The binder covers a largely helical face of its target, a RelE/ParE family toxin of a type II toxin-antitoxin system from Planctomycetota. Nonpolar side chains run along this face, with acidic and other polar groups around them. Every structure here is a model, and computation, not measurement, decides whether an edit helps, harms or preserves binding.

Target sequence: MSLRLVILPRAELDVAAIFNYIHERNAKGALDWLTAFEVASTKTVNFPESYSLAPEDLSLNRQVRQFFFRTRKGHMYRGLFVVVGDELRVLRVRGKGQPPLAEDELDDSE

Starting binder, an 88-residue minibinder: NDDDDDDDDNDELLRIIRRLIRLLRRILERLKESSSSSSASNSIIIRAFKQLFEQTKEIIKDSNLSSSVKEELMRELSEIQSEYESMQ

Predicted complex (target, then binder):
């Protein structure tokens, strides 16, 4: 059975904030970004264990993994996720150049 | 959806707009659940919600979607706005 993709509340707010930021500067780019996020996150459910552990997992040891996505001319972004039961839960979405999240910034995952 | 059923770009745009509307509803639901939470956290969430709402409205209005589809989407936004205002 395939995993069900679940975007957790903190990740939904991340997506909204990033979309708002890009849209203020490039309306077409924001639409393209959201499409890239949907394609990448949906693809992740097929083989989630093929994705690398996120740097954050070094201190958490919870099997937090990451997927990357970008638009053709945009910056790289990543989604952090865990697999819980039959769900692939997206915990957060961030720009690749941002520093790793602290433990308390991932508390909503469980 | 009476006008541009054959346009793949319009189908993608409609899917994206419905994703934005779903995102607005999930944020609104979070706001309803956090009525007694920290006011600082709520003001950040409220700011993101209001900005996303206005941007979604602009995307719909600027689109090449048919008038009937735009009216349906704008009605959904009006429902979201009414629900938000009832919380005030």
């Amino acid at each position: 059975m395939s995993l069900r993709l679940v975007i957790l509340p903190r990740a939904e707010l991340d997506v909204a904030a990033i979309f708002n930021y890009i849209h203020e500067r490039n309306a077409k780019g924001a639409l393209d970004w959201l499409t890239a996020f949907e394609v990448a996150s949906t693809k992740t459910v097929n083989f989630p264990e093929s994705y690398s552990l996120a740097p954050e997992d070094l201190s958490l040891n919870r099997q937090v993994r990451q997927f990357f996505f970008r638009t053709r001319k945009g910056h790289m972004y990543r989604g952090l996720f865990v697999v819980v039961g039959d769900e692939l839960r997206v915990l957060r979405v961030r720009g690749k150049g941002q520093p790793p999240l602290a433990e308390d910034e991932l508390d909503d995952s469980e | 959806n009476d006008d541009d059923d054959d346009d793949d770009d319009n189908d993608e745009l409609l899917r994206i707009i419905r994703r934005l509307i779903r995102l607005l509803r999930r944020i609104l639901e979070r706001l309803k659940e956090s009525s007694s939470s920290s006011s600082a956290s709520n003001s950040i969430i409220i700011r993101a919600f209001k900005q996303l709402f206005e941007q979604t409205k602009e995307i719909i209005k600027d689109s090449n979607l048919s008038s009937s589809v735009k009216e349906e989407l704008m009605r959904e936004l009006s429902e979201i706005q009414s629900e938000y205002e009832s919380m005030q």

The binder meets the target with its first two helices. All edits are to the binder, and each step is made on and compared with the running best, initially the starting design.

## Step 1: L20Y/R26T

Problem: Should L20Y/R26T go into the affinity-maturation round?

Solution: No, it is predicted to undermine binding severely. In the first helix, binder L20 rests against target F19 and L34, while binder R26 forms a salt bridge with target E12. The variant cannot be placed reliably on the target. Tyrosine may fit the nonpolar site poorly, and threonine cannot replace the charge pairing, so either could be responsible.

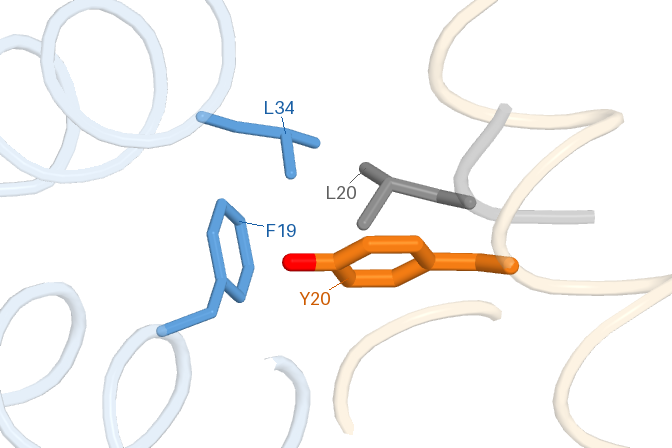
L20Y beside target F19 and L34, with the old side chain gray, the new one orange and target residues blue. These views use one predicted model apiece and draw its polar contacts as dashes; some don't hold up in repeat predictions, and the text doesn't count them.

## Step 2: I16L/I44Q

Problem: Would I16L/I44Q strengthen how the binder grips the target?

Solution: Yes, the modelled grip is much stronger. In the first helix, I16 touched target L31, whereas leucine, branching farther from the backbone, also reaches target L34. Nearby, binder E12 gains a hydrogen bond to target T35, and binder R15 a salt bridge to target E38. Position 44, in the second helix, makes no lasting target contact with either side chain. Leucine is the likelier contributor, though it is not tested alone. Both edits enter the running best.

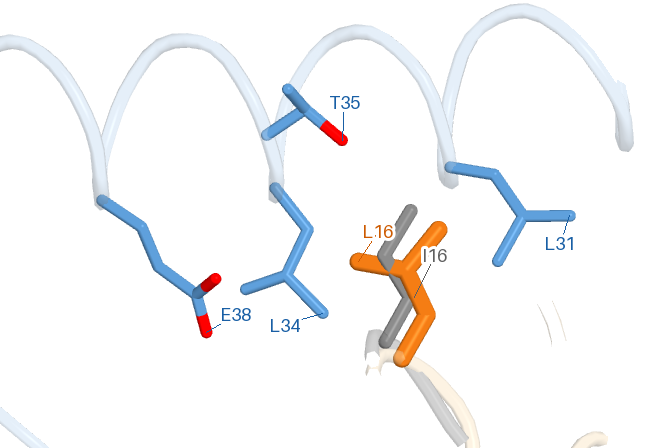
I16L with target L31, L34, T35 and E38.

## Step 3: R15K/E54R

Problem: Does R15K/E54R strengthen binding to the target?

Solution: No, predicted binding gets much weaker. Lysine keeps the charge of binder R15 but loses its salt bridge to target E38, perhaps because it is shorter and offers fewer hydrogen-bonding directions. Binder E12 also lets go of target T35, and binder R19 of target L34. Position 54 stays out of steady contact, although its charge reversal could act indirectly.

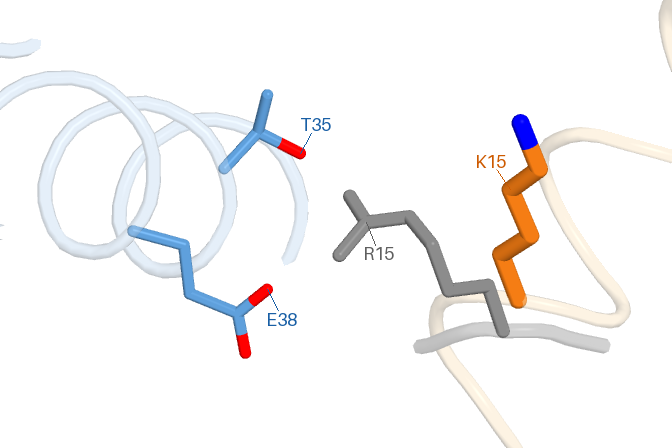
R15K with target T35 and E38.

## Step 4: I27L/R30T

Problem: Suppose I27L/R30T were present. Would this become a poorer binder?

Solution: No, the prediction is for a better one. Both positions lie late in the first helix. Leucine retains the contact of I27 with target L13. Binder R30 lay against target P9 and L13, but also near the positive target R10, while threonine only grazes P9. Relief of that repulsion may outweigh the lost packing, or leucine may sit better in the helix. Both edits are carried forward.

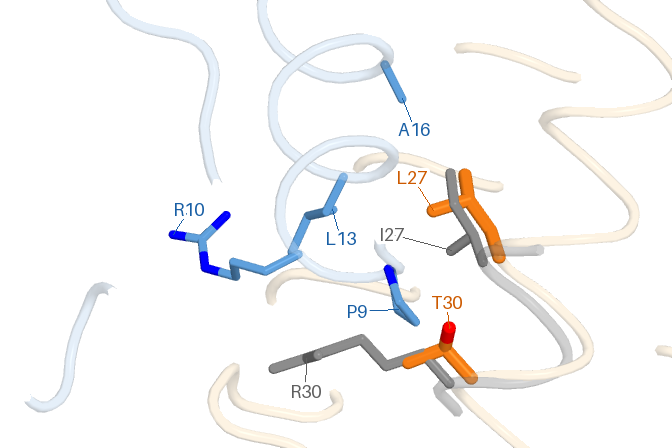
I27L/R30T with target P9, R10, L13 and A16.

## Step 5: I45T/Q55N

Problem: Is I45T/Q55N a gain-of-affinity pair?

Solution: No, computed affinity is essentially unchanged. In the second helix, I45 leans on target L13, which the smaller threonine hardly reaches. Binder Q55 touches target N20 and H23 and hydrogen-bonds to the backbone of N20. Asparagine hydrogen-bonds to both residues and still rests on H23, so a shorter amide appears adequate. Neither edit is kept.

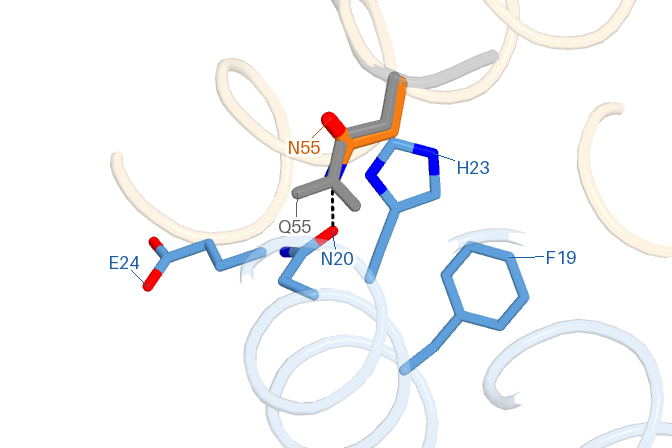
Q55N with target F19, N20, H23 and E24.

## Step 6: N10K/I45T

Problem: Is the N10K/I45T variant a stronger binder?

Solution: No, it is expected to bind about as well. Binder position 10, in the first helix, has no persistent target partner before or after. T45 again nearly leaves target L13, while binder L23 picks up target V15. Close packing from position 45 seems dispensable.

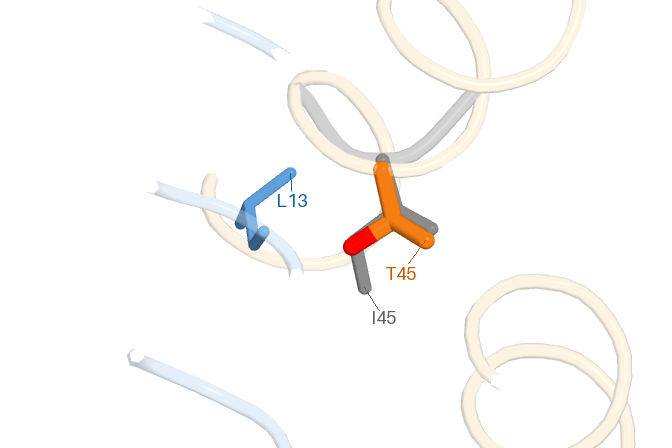
I45T beside target L13.

## Step 7: S35I/S41V

Problem: Should S35I/S41V go into the affinity-maturation round?

Solution: It is optional, as predicted binding seems unaffected. Both serines lie in the loop between the binder's first two helices, and neither they nor their replacements settle against the target. Added nonpolar surface presumably gains nothing without a partner. The running best stands.

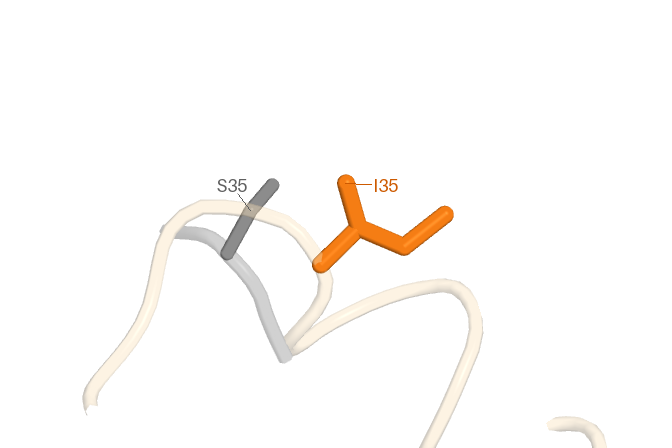
S35I, with no target residue close enough to be drawn.

## Step 8: R15H/Q55N

Problem: Would R15H/Q55N tighten the binder's grip?

Solution: No, modelled binding stays roughly where it was. Histidine replaces the salt bridge from binder R15 to target E38 with a hydrogen bond and packing against the same residue. This suggests that engaging E38 matters more than carrying a full charge. Binder N55 again bonds to target N20 and H23, while binder Q51 loses its hydrogen bond to target E24 at no evident net cost.

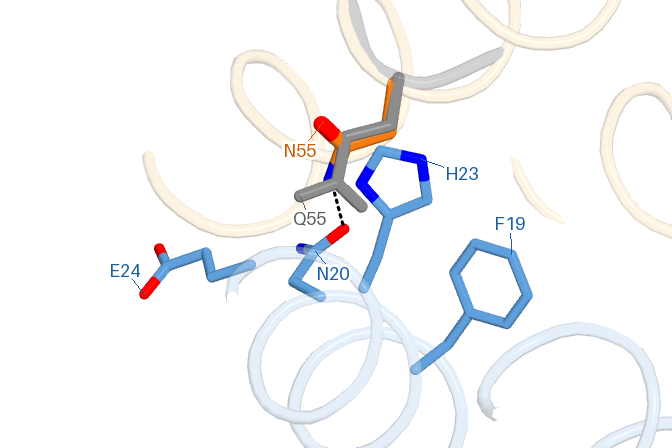
Q55N with target F19, N20, H23 and E24.

## Step 9: S41V/I45T

Problem: Does S41V/I45T strengthen binding?

Solution: No, predicted binding stays about the same. Binder V41 now brushes target L13 from the loop, where serine had no steady contact, and T45 trades the packing of isoleucine for a similarly faint touch. These marginal contacts apparently count for little.

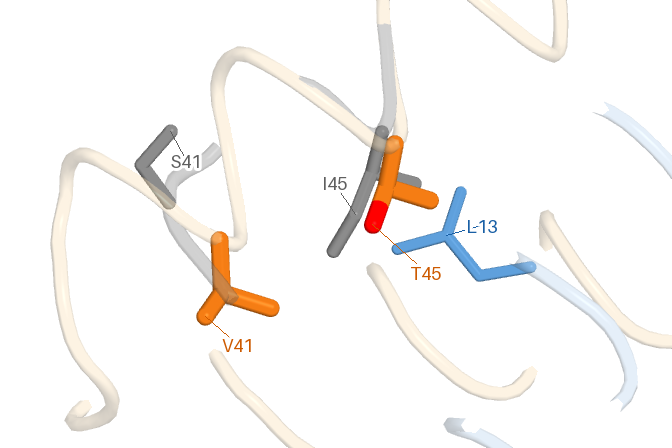
I45T/S41V beside target L13.

## Step 10: R26V/L52K

Problem: Suppose R26V/L52K were present. Would this become a poorer binder?

Solution: Yes, a far poorer one by prediction, with no dependable bound arrangement. In the running best, R26 pairs with target E12 and hydrogen-bonds to the backbone of target I7, neither of which a valine side chain can do. Binder L52, in the second helix, lies against target F19, where lysine would bring charge into a nonpolar patch. Either change could explain the loss.

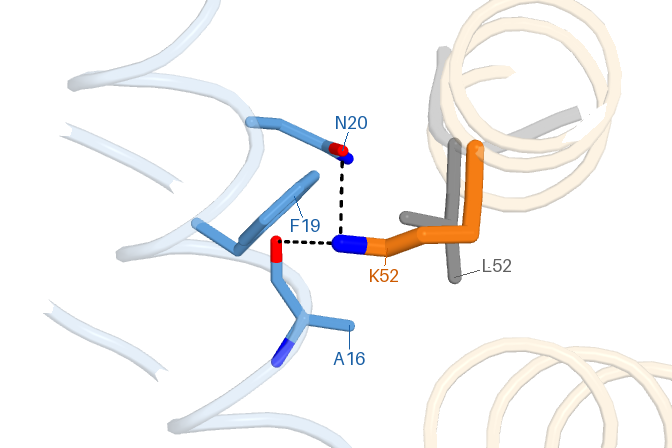
L52K with target A16, F19 and N20.

## Step 11: L23E/A40G

Problem: Is L23E/A40G a gain-of-affinity pair?

Solution: No, it sharply reduces computed affinity. Binder L23, in the first helix, covers target E12 and A16. Glutamate touches target E12 and V15 instead, putting like charges together, and binder R26 loses its bond to the backbone of target I7. Loop position 40 has no steady contact either way, so repulsion and lost nonpolar packing are the likelier causes.

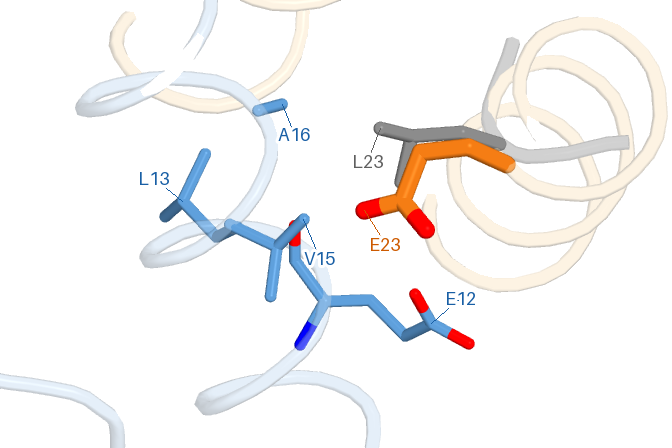
L23E with target E12, L13, V15 and A16.

## Step 12: Q55N/S86A

Problem: Is the Q55N/S86A variant a stronger binder?

Solution: No, it is modelled to bind about as well. Binder N55 once more hydrogen-bonds to target N20 and H23. Binder Q51 releases target E24, and binder L23 gains target V15. Position 86, in the third helix, stays out of the interface. Either amide seems to serve at position 55.

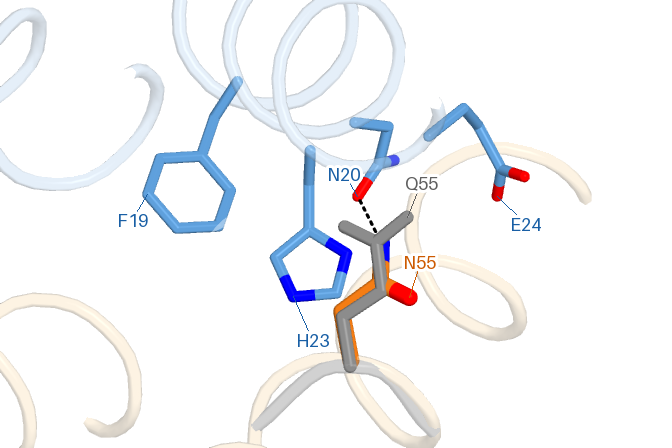
Q55N with target F19, N20, H23 and E24.

## Step 13: R15M/L23K

Problem: Should R15M/L23K go into the affinity-maturation round?

Solution: No, it is expected to damage binding badly. Methionine gives up the link from binder position 15 to target E38. Binder K23 forms a salt bridge with target E12 and touches V15, but leaves A16, and binder R19 loses its own bridge to target E12. The new charge pair may merely displace an existing one while sacrificing the fit of leucine.

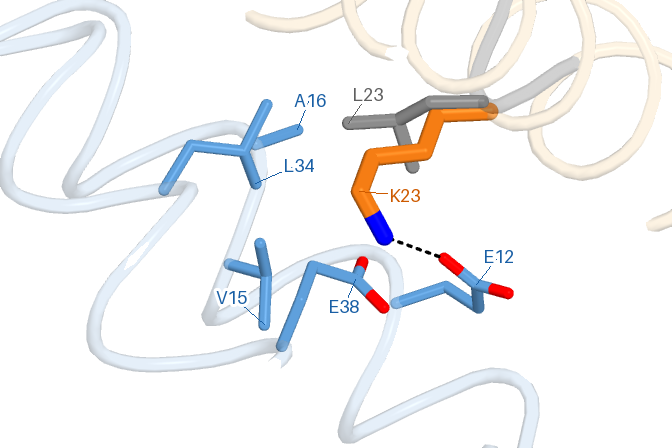
L23K with target E12, V15, A16, L34 and E38.

## Step 14: L23V/L27A

Problem: Would L23V/L27A strengthen the binder's grip?

Solution: No, the predicted grip weakens greatly. Binder V23 still touches target E12 and A16, but A27 scarcely reaches target L13. Binder R26 loses its salt bridge to target E12, and binder R19 its packing on target E38. Shrinking side chains on neighbouring helical turns probably leaves the interface underfilled, even though both remain nonpolar.

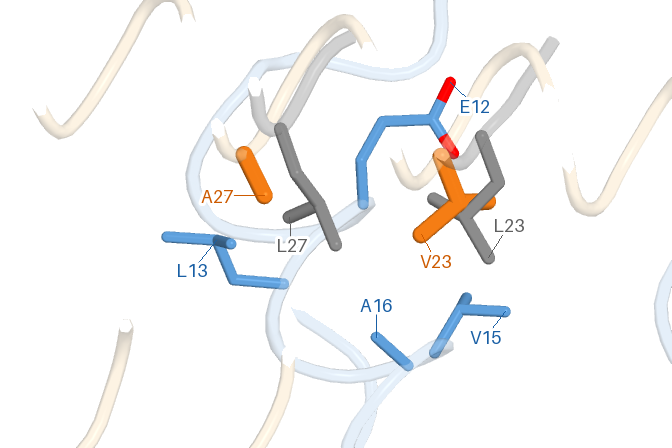
L23V/L27A with target E12, L13, V15 and A16.

## Step 15: E12D/L20R

Problem: Does E12D/L20R strengthen binding?

Solution: No, computed binding is far weaker, and no trustworthy complex emerges. Binder E12 hydrogen-bonded to target T35, which the shorter aspartate may not reach. Probably more serious, arginine puts a long, charged side chain where binder L20 met the nonpolar target F19 and L34.

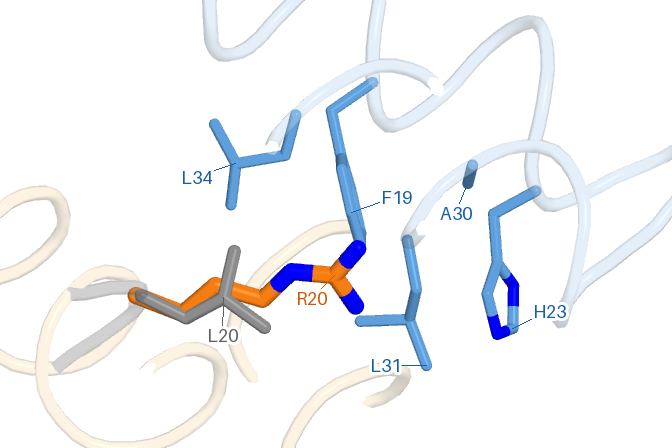
L20R, laid onto the earlier design's pose, with target F19, H23, A30, L31 and L34.

## Step 16: I45M/L52I

Problem: Suppose I45M/L52I were present. Would this become a poorer binder?

Solution: Yes, it is predicted to be much poorer. Binder M45 adds target A16 to its contact with L13, and binder I52 adds target L34 to F19. Yet binder R19 loses its salt bridges to target E12 and E38, and binder R26 its bond to the backbone of target I7. Reshaping the second helix's side chains may shift the binder enough to disturb the first helix's polar contacts.

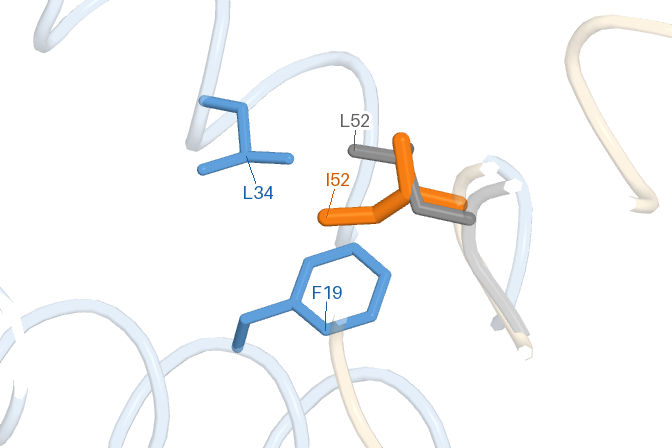
L52I with target F19 and L34, the old binder laid onto the new pose.

## Step 17: L20W/I45F

Problem: Is L20W/I45F a gain-of-affinity pair?

Solution: No, predicted affinity falls steeply, and the variant finds no convincing placement. Binder L20 fitted against target F19 and L34, and binder I45 against target L13. Aromatic rings suit that chemistry in principle, but one or both may be too bulky for the space.

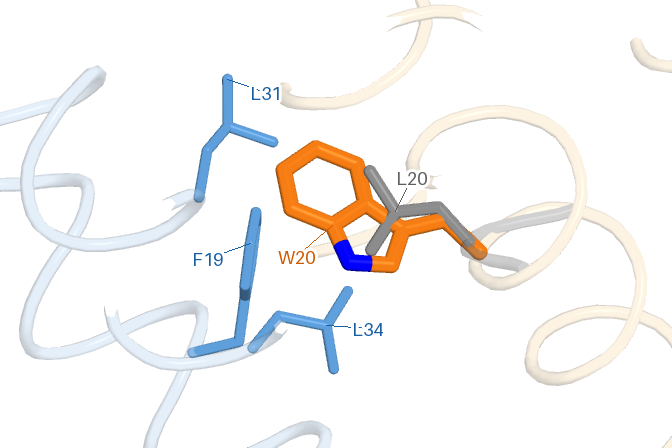
L20W, laid onto the earlier design's pose, with target F19, L31 and L34.

## Step 18: L23E/L27D

Problem: Is the L23E/L27D variant a stronger binder?

Solution: No, it is modelled as far weaker, with its position on the target unresolved. The binder leucines covered target E12, L13 and A16. Carboxylates there would be costly to bury and would probably be repelled by target E12.

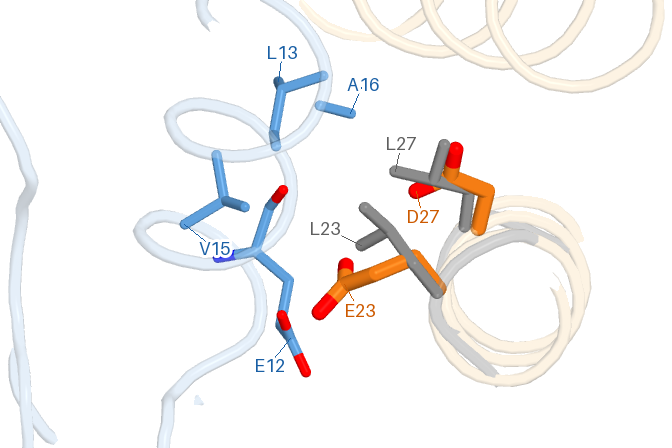
L23E/L27D, laid onto the earlier design's pose, with target E12, L13, V15 and A16.

## Step 19: L20V/S39R

Problem: Should L20V/S39R go into the affinity-maturation round?

Solution: No, it is predicted to weaken binding, though less drastically than the other variants at position 20. Binder V20 keeps target F19 but falls short of L34, and a new contact between binder L23 and target V15 evidently does not compensate. Loop position 39 has no steady partner as serine or arginine, so the smaller valine is the likelier cause.

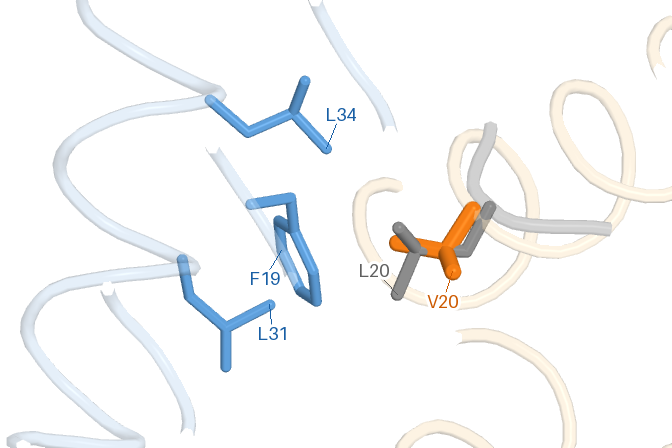
L20V with target F19, L31 and L34.

## The resulting design

The overall best comes from step 4 and carries I16L/I27L/R30T/I44Q. It is predicted to bind far better than the starting design, with a confidently modelled interface.

Final binder: NDDDDDDDDNDELLRLIRRLIRLLRRLLETLKESSSSSSASNSQIIRAFKQLFEQTKEIIKDSNLSSSVKEELMRELSEIQSEYESMQ

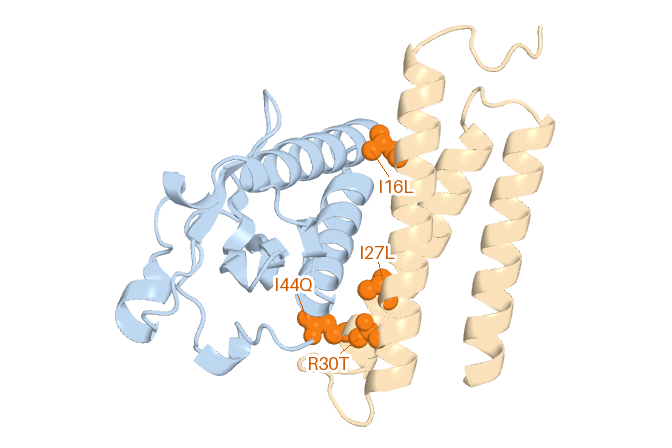
The whole final complex, with the target pale blue, the binder pale orange and the side chains that differ from the start as orange spheres.

## What this target wants

Because the edits came in pairs, preferences at single positions are inferences. The predictions favor a stripe of leucines along the binder's first helix: L16 on target L31 and L34, L20 on target F19 and L34, L23 on target E12 and A16, and L27 on target L13. From the second helix, L52 and the unedited I59 also meet target F19.

Around this core they favor binder arginines at 19 and 26 facing the target's glutamates, arginine or histidine at 15 for target E38, and glutamate at 12 for target T35. Binder position 55 accepts either amide beside target N20 and H23, and position 45 accepts isoleucine or threonine. The loop edits offer no predicted gain.

The predictions argue against charged or smaller side chains at binder positions 20, 23 and 27, aromatic bulk at 20, lysine or isoleucine at 52, and probably positive charge at 30, near target R10. Extra nonpolar contact is not favored when it costs the surrounding salt bridges.